A minibinder for a TrmB domain protein, mutation by mutation

The starting design is a 76-residue minibinder that lays its third and fourth helices against a transcription regulator TrmB N-terminal domain-containing protein from Nitrososphaerota.

Target sequence: MAVNLSNVEQAIVSELKVSEDEAKAFLAIVKKGKMDAAKLSSALGWNDEQRALTAAKSLVGRGMVIEITATEFESLHPRFAITNRYRRCCEEDGIPFKKNLKVDNIGIVLEKPYEDARTK

Starting design: MSKAEKLTKKLKKAVLKGNKKKAKKLGRKLKKEVKDIDERGRIIEDVIKFGLDELDSDESLDISFDIMNSVDEILR

Co-folded model of the target and the binder:
């Protein structure tokens, strides 16, 4: 199944073994730019800063997001973020890290939203 | 060609060759040369895209990704 913006969340969850919360948080950070936990919670409609903070911290540990300050989070470039997580998945599963076109395409689909959030 | 552009080309070559020591040295030179944090971010993104596009073997991909992560950390 081809990855596009309408199914990218599901692809992140299934291909990269992350939770739905983590996938939603990652996509919000990519699309809206750097955010603190309060903004992230609001953007996701969670009304729960701790839930947003937990998801963001997990994404930092997975190599997809960086912690700019004690409170702010920013996505790495999507191709890099996605491939970082995939590399760790391969390591955890004991399989060789190899090019995976479906996984790389997840990052490619997210390039435009990422650039739009940073432009202007 | 600017000094930053020359350093970036050398960094791309070091990534392709799997030369971690040289790549980190070039990353530190780029940090000194480019003071704008957003421009440094664009440089590392350019290097990463290049590596993702050009690396073909499984062994060199893993080594070069380790290098790209190390240089990203330096340039942040």
């Amino acid at each position: 199944m081809a990855v596009n913006l309408s199914n990218v969340e599901q692809a992140i969850v299934s291909e990269l073994k992350v939770s739905e919360d983590e996938a939603k948080a990652f996509l919000a950070i990519v699309k809206k730019g750097k955010m603190d936990a309060a903004k992230l919670s609001s953007a996701l409609g969670w009304n729960d800063e701790q839930r947003a903070l937990t998801a963001a911290k997990s994404l930092v540990g997975r190599g997809m997001v960086i912690e700019i300050t004690a409170t702010e989070f920013e996505s790495l470039h999507p191709r890099f973020a996605i491939t970082n997580r995939y590399r760790r998945c391969c390591e955890e599963d004991g399989i060789p890290f190899k090019k995976n076109l479906k996984v790389d395409n997840i990052g490619i689909v997210l390039e435009k939203p990422y650039e739009d959030a940073r432009t202007k | 060609m600017s000094k930053a552009e020359k350093l970036t080309k050398k960094l791309k070559k070091a990534v392709l060759k799997g030369n971690k020591k040289k790549a980190k040295k070039l990353g530190r030179k780029l940090k000194k040369e480019v003071k704008d944090i957003d421009e440094r971010g664009r440089i590392i993104e350019d290097v990463i895209k290049f590596g993702l596009d050009e690396l073909d073997s499984d062994e060199s991909l893993d080594i070069s990704f380790d290098i790209m992560n190390s240089v990203d950390e330096i340039l942040r």

On binder helix 3, Glu45 and Asp53 form salt bridges with target Arg118 and Arg79. The connecting loop meets target Lys99, while binder Ile48, Phe65, Asn69 and Asp72 gather around target Phe80. All structures and binding changes here are computed, not measured in a lab. Each trial mutates the template, meaning the best binder so far, and is compared with it.

Q: Binder Gly41, in helix 3, has no steady target contact. Is G41A predicted to improve on the template?

A: Yes, it is an improvement, and it is carried forward. Ala41 grazes target Arg118, and binder Arg42 gains a salt bridge with target Glu115 while nearing the like-charged Arg118. Alanine favors helices more than glycine does, so it may steady this stretch.

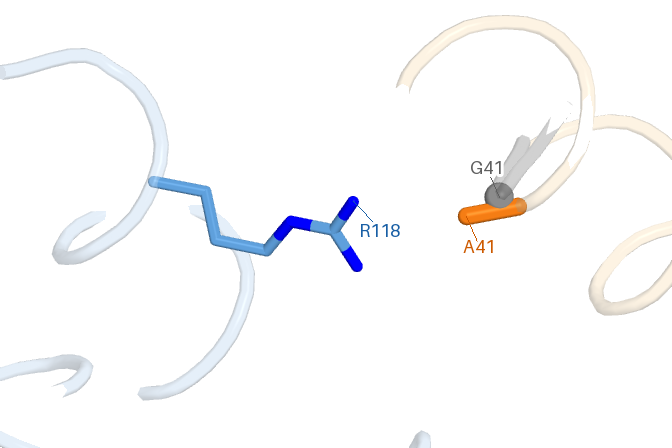
G41A beside target Arg118, with the old side chain gray, the new one orange and target residues blue. Only one of the repeated predictions is pictured each time, with dashes for its possible hydrogen bonds; only those that persist from model to model count as bonds in the text.

Q: In helix 3, binder Glu45 lies against target His77, hydrogen-bonds to Tyr114 and pairs with Arg118, while binder Leu52 rests on target Arg79. Would the binder bind better or worse after E45D+L52F?

A: Worse, the prediction says. Asp45 keeps those partners and Phe52 adds target Phe80 and Thr83, but binder Arg42 loses its salt bridge and binder Lys49 leaves target His77. The pairing does not reveal each mutation's share.

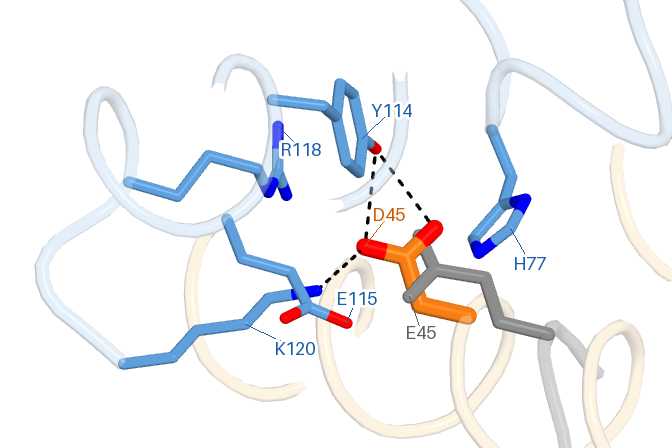
E45D among target His77, Tyr114, Glu115 and Arg118.

Q: Binder Arg42 in helix 3 pairs with target Glu115, Leu55 in the binder's loop makes a backbone hydrogen bond to target Lys99, and Asp58 in its fourth helix touches target Lys98. After R42M+L55P+D58H, is the binder expected to attach better?

A: No, far less well. No reliable placement emerges, so contacts cannot explain the loss. Removing charges or constraining the loop with proline could contribute.

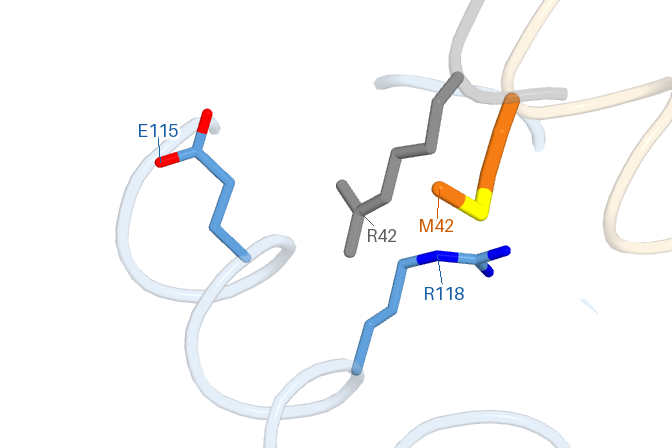
R42M with target Glu115 and Arg118.

Q: Binder Glu45 offers a negative charge to target Arg118 and a hydrogen bond to Tyr114. What does E45R do to predicted affinity?

A: It lowers it sharply. The binder shifts, and Arg45 pairs with target Glu74 while sitting near the positive Arg118. New salt bridges form elsewhere, but the charge reversal probably unsettles the original fit.

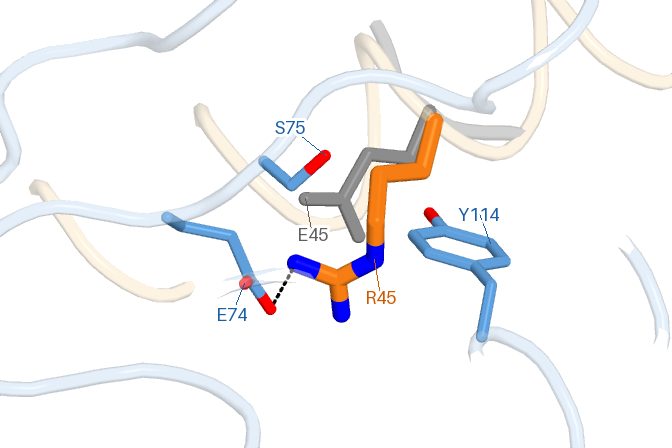
E45R near target Glu74, Ser75 and Tyr114, with the old binder laid onto the new pose.

Q: Binder Asp66, in helix 4, only brushes target Arg87. Is D66W predicted to be an improvement?

A: No, it is a large step backward, with no dependable binding pose. A bulky aromatic ring may suit this spot less than a small acid near a positive charge does.

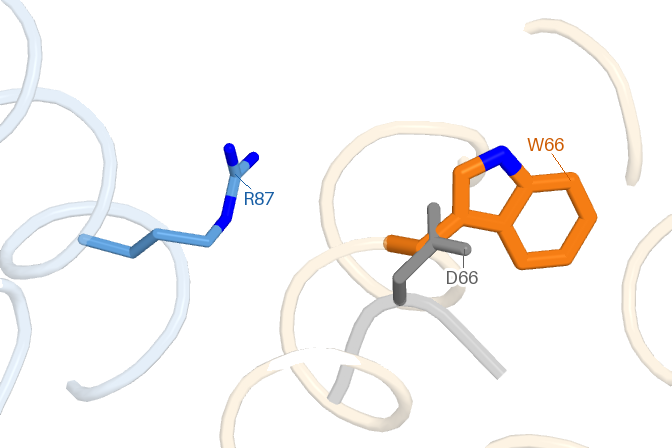
D66W beside target Arg87.

Q: Binder Asn69, in helix 4, leans on target Phe80 and hydrogen-bonds to target Asn84. Would binding be better or worse after N69D?

A: Much worse, as modelled, and the binder's position becomes uncertain. Aspartate is similar in size but lacks the amide's hydrogen-bond donor and brings a charge beside an aromatic ring, either of which could be costly.

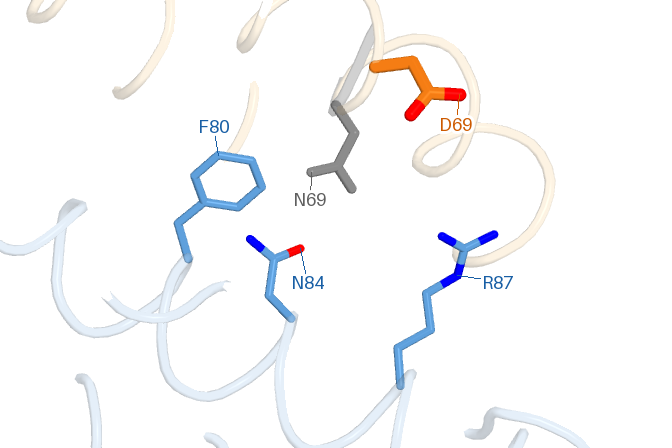
N69D with target Phe80, Asn84 and Arg87, the variant laid onto the earlier design's pose.

Q: Binder Leu61, in helix 4, sits against target Phe97 and Lys99. After L61Y, is the binder expected to attach better than before?

A: Yes, far better, and this variant becomes the template. Tyr61 keeps both contacts and adds target Lys98. Its broad ring plausibly covers this target loop more fully.

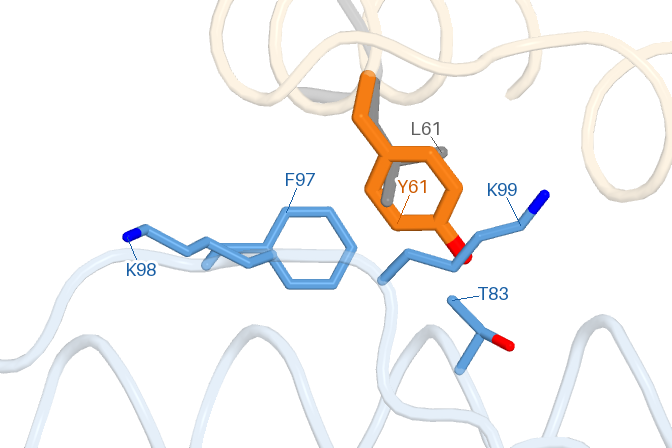
L61Y among target Thr83, Phe97, Lys98 and Lys99.

Q: Binder Glu45 still meets target His77, Tyr114 and Arg118. What does E45D alone do to predicted affinity?

A: It lowers it greatly. Asp45 holds on to His77 and Tyr114 but loses the Arg118 salt bridge, and binder Arg42 parts from target Glu115. In this setting the shorter acid seems to lack the reach.

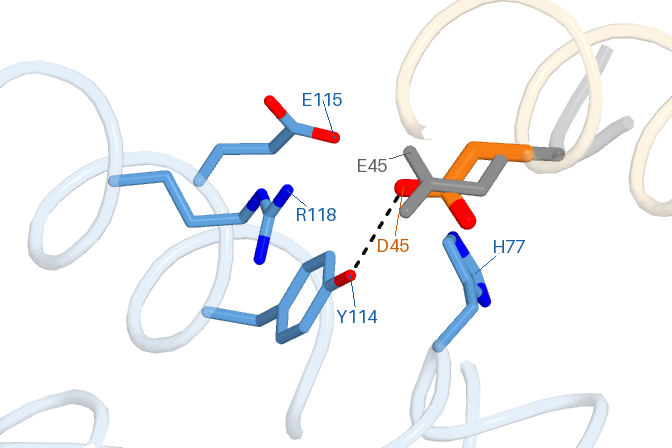
E45D with target His77, Tyr114, Glu115 and Arg118.

Q: Binder Ile48 and Asn69 both touch target Phe80, Asn69 also bonds to target Asn84, and binder Asp53 pairs with target Arg79. Is I48M+D53Q+N69F predicted to improve on the template?

A: No, it is a big step backward. Met48 adds target His77 and Phe69 spreads over target Phe80, Thr83, Asn84 and Arg87, while Gln53 has no steady partner. The extra packing may not repay the lost salt bridge and hydrogen bond.

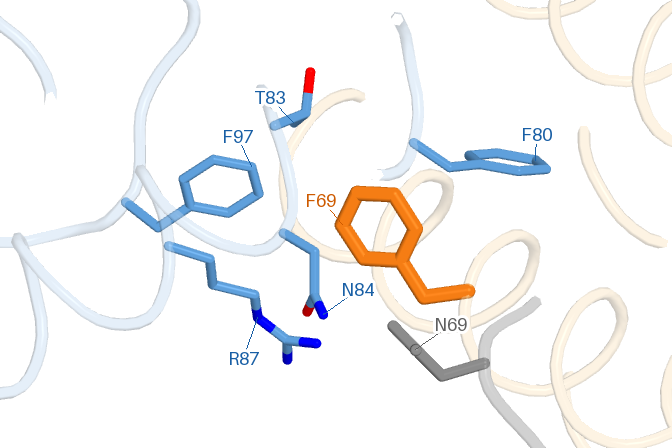
N69F among target Phe80, Thr83, Asn84, Arg87 and Phe97.

Q: Binder Phe65, in helix 4, nestles among target Phe80, Thr83, Asn84, Arg87 and Phe97. Would the binder bind better or worse after F65L?

A: Far worse, by prediction. Leu65 retains only Arg87 and Phe97, the binder moves, and backbone hydrogen bonds to target Lys99 disappear. Leucine probably cannot fill the space as the flat ring does.

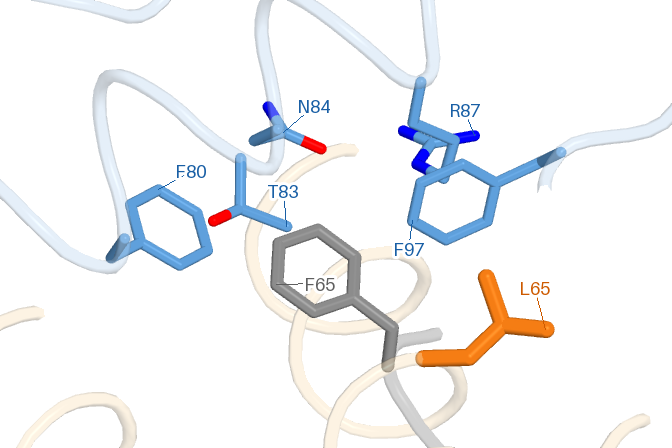
F65L among target Phe80, Thr83, Asn84, Arg87 and Phe97.

Q: Binder Lys49, in helix 3, lies along target His77. After K49H, is attachment expected to be better?

A: No, it is much poorer. His49 touches target His77 and Arg79, but the pose changes and binder Glu45 no longer packs against target Tyr114. A stiff ring may fit here less easily than a flexible, positive chain.

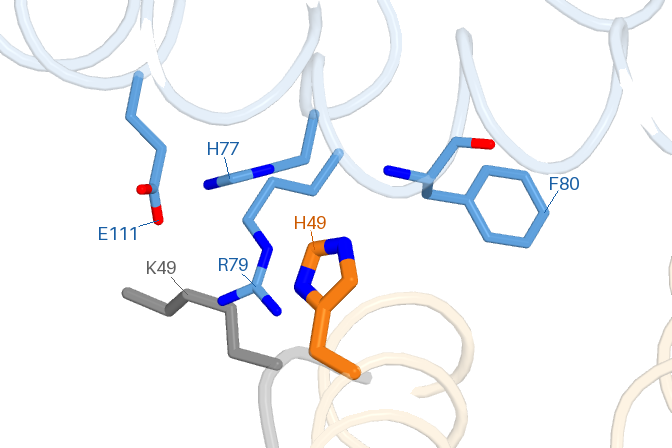
K49H near target His77, Arg79, Phe80 and Glu111.

Q: Binder Ile37 in helix 3 and Ser57 in the loop make no lasting target contact. What does I37P+S57D do to predicted affinity?

A: It raises it, and both mutations enter the template. Neither new residue steadily touches the target, so contacts do not explain the gain. Proline and aspartate often suit the beginnings of helices, which might help the binder's own fold.

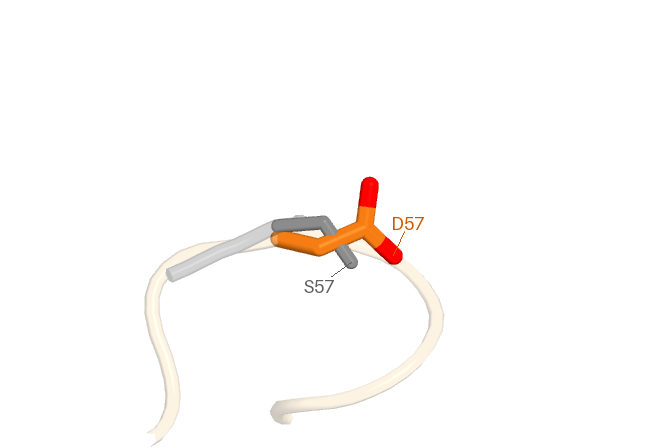
S57D, with no target residue close enough to be drawn.

Q: Binder Glu45 meets target His77, Tyr114 and Arg118, binder Tyr61 covers target Phe97, Lys98 and Lys99, and binder Asp72 in helix 4 touches target Phe80. Is E45D+Y61L+D72I predicted to be an improvement?

A: Yes, and all three are carried forward. Ile72 packs against target Leu76 and Phe80, Asp45 bonds to Tyr114 and Arg118, and Leu61 only skims the target loop. Binder Asp38 gains a salt bridge with target Lys34 as binder Arg42 loses its own. Replacing a charge with isoleucine on a nonpolar patch is a plausible benefit, though no variant isolates it. E45D alone hurts an earlier template, and Y61L undoes an earlier gain, so context appears to matter.

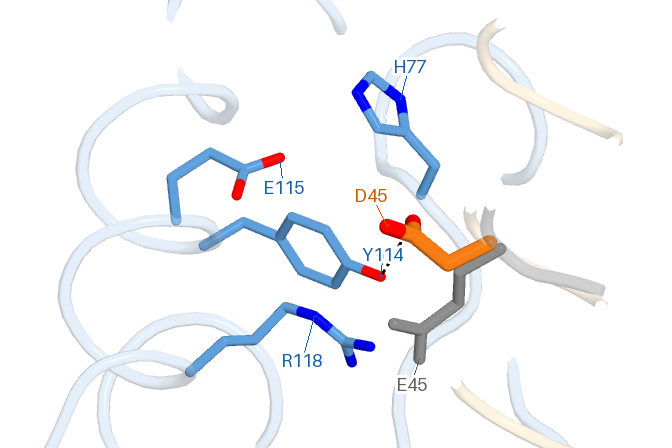
E45D with target His77, Tyr114, Glu115 and Arg118, the old binder laid onto the new pose.

Q: Binder Ile48, in helix 3, now touches target His77 and Phe80. Would binding be better or worse after I48V?

A: Neither: it is predicted to be similar, and the template keeps Ile48. Val48 retains Phe80 but not His77, suggesting that the His77 contact adds little here.

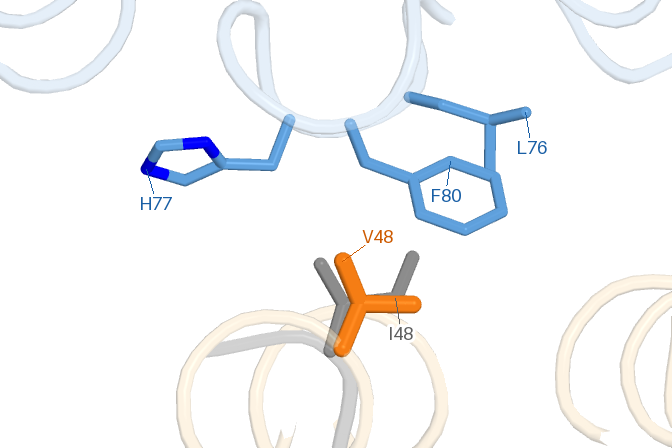
I48V beside target Leu76, His77 and Phe80.

Q: Binder Ile48 touches target His77 and Phe80, and binder Met68 meets that same Phe80 from helix 4. After I48R+M68W, is the binder expected to attach better?

A: No, far less well, and it cannot be placed with confidence. A charge and a bulky ring may disrupt the nonpolar packing, but their effects cannot be separated.

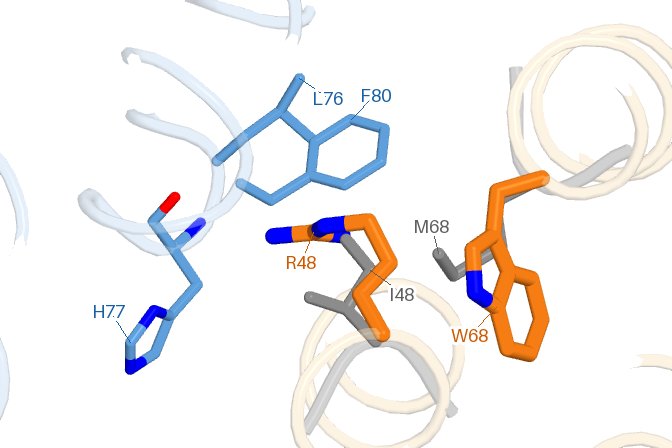
I48R+M68W with target Leu76, His77 and Phe80.

Q: Binder Asp66 still makes only glancing contact with target Arg87. What does D66F do to predicted affinity?

A: It lowers it. Phe66 finds no steady partner, and binder Asp53 loses its salt bridge with target Arg79. As with tryptophan, trading the acid for an aromatic ring may sacrifice a useful charge for little return.

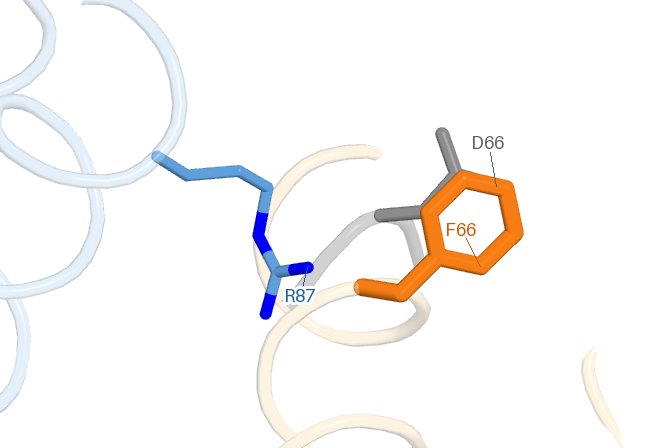
D66F beside target Arg87.

Q: Binder Ile44 in helix 3 grazes target Ile66 and Leu76, binder Asp57 grazes target Lys99, and binder Phe65 sits among target Phe80, Thr83, Asn84 and Arg87. Is I44Q+D57P+F65L predicted to improve on the template?

A: No, it is a major step backward. Gln44 brushes Leu76, Pro57 rests on Lys99, and Leu65 trades Asn84 for target Phe97. The result agrees with F65L alone, although the other mutations may contribute.

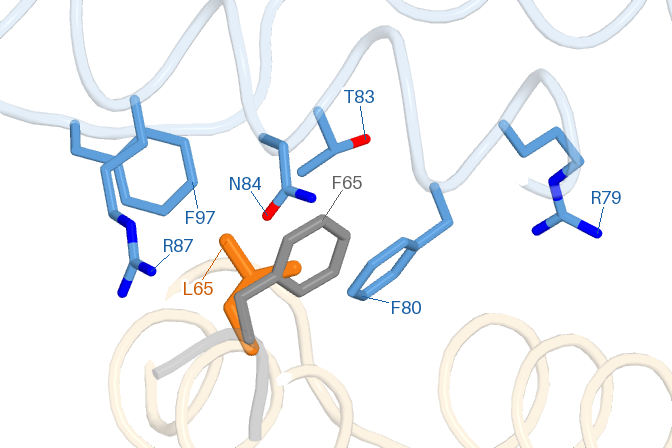
F65L among target Arg79, Phe80, Thr83, Asn84, Arg87 and Phe97.

The best design overall comes from the E45D+Y61L+D72I trial and is predicted to bind far better than the start, with a confidently modelled interface. It carries I37P+G41A+E45D+S57D+D72I, with position 61 back to leucine.

Final design: MSKAEKLTKKLKKAVLKGNKKKAKKLGRKLKKEVKDPDERARIIDDVIKFGLDELDDDESLDISFDIMNSVIEILR

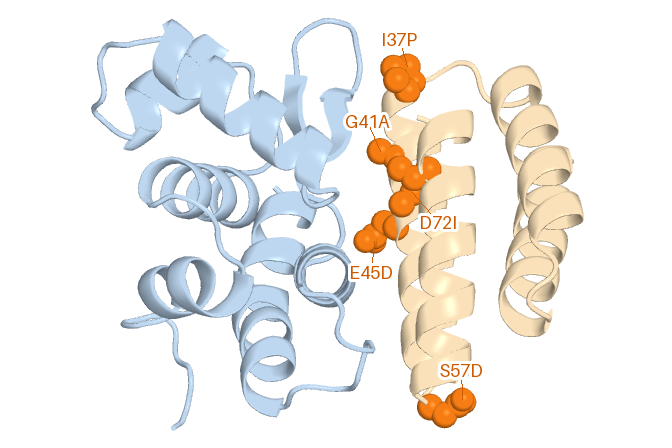
The whole final complex, with the target pale blue, the binder pale orange and side chains that differ from the start as orange spheres.

The predictions favor a nonpolar cluster around target Phe80: on the binder, an aromatic Phe65, isoleucine or valine at 48, and, in the best design, Met68 and Ile72. Beside them, binder Asn69 offers a neutral amide to target Asn84. Tyrosine at binder position 61 helps greatly in one setting, though the best design does without it.

Around this center, the favored binders present acids at 45, 53 and 62 to target Arg118, Arg79 and Arg87, with the better acid length at 45 apparently depending on context. They keep Lys49 against target His77 and benefit from Ala41 and the Pro37 and Asp57 pair, despite little direct contact from those three. The predictions disfavor arginine at binder position 45, histidine at 49, leucine at 65, aromatic rings at 66 and aspartate at 69.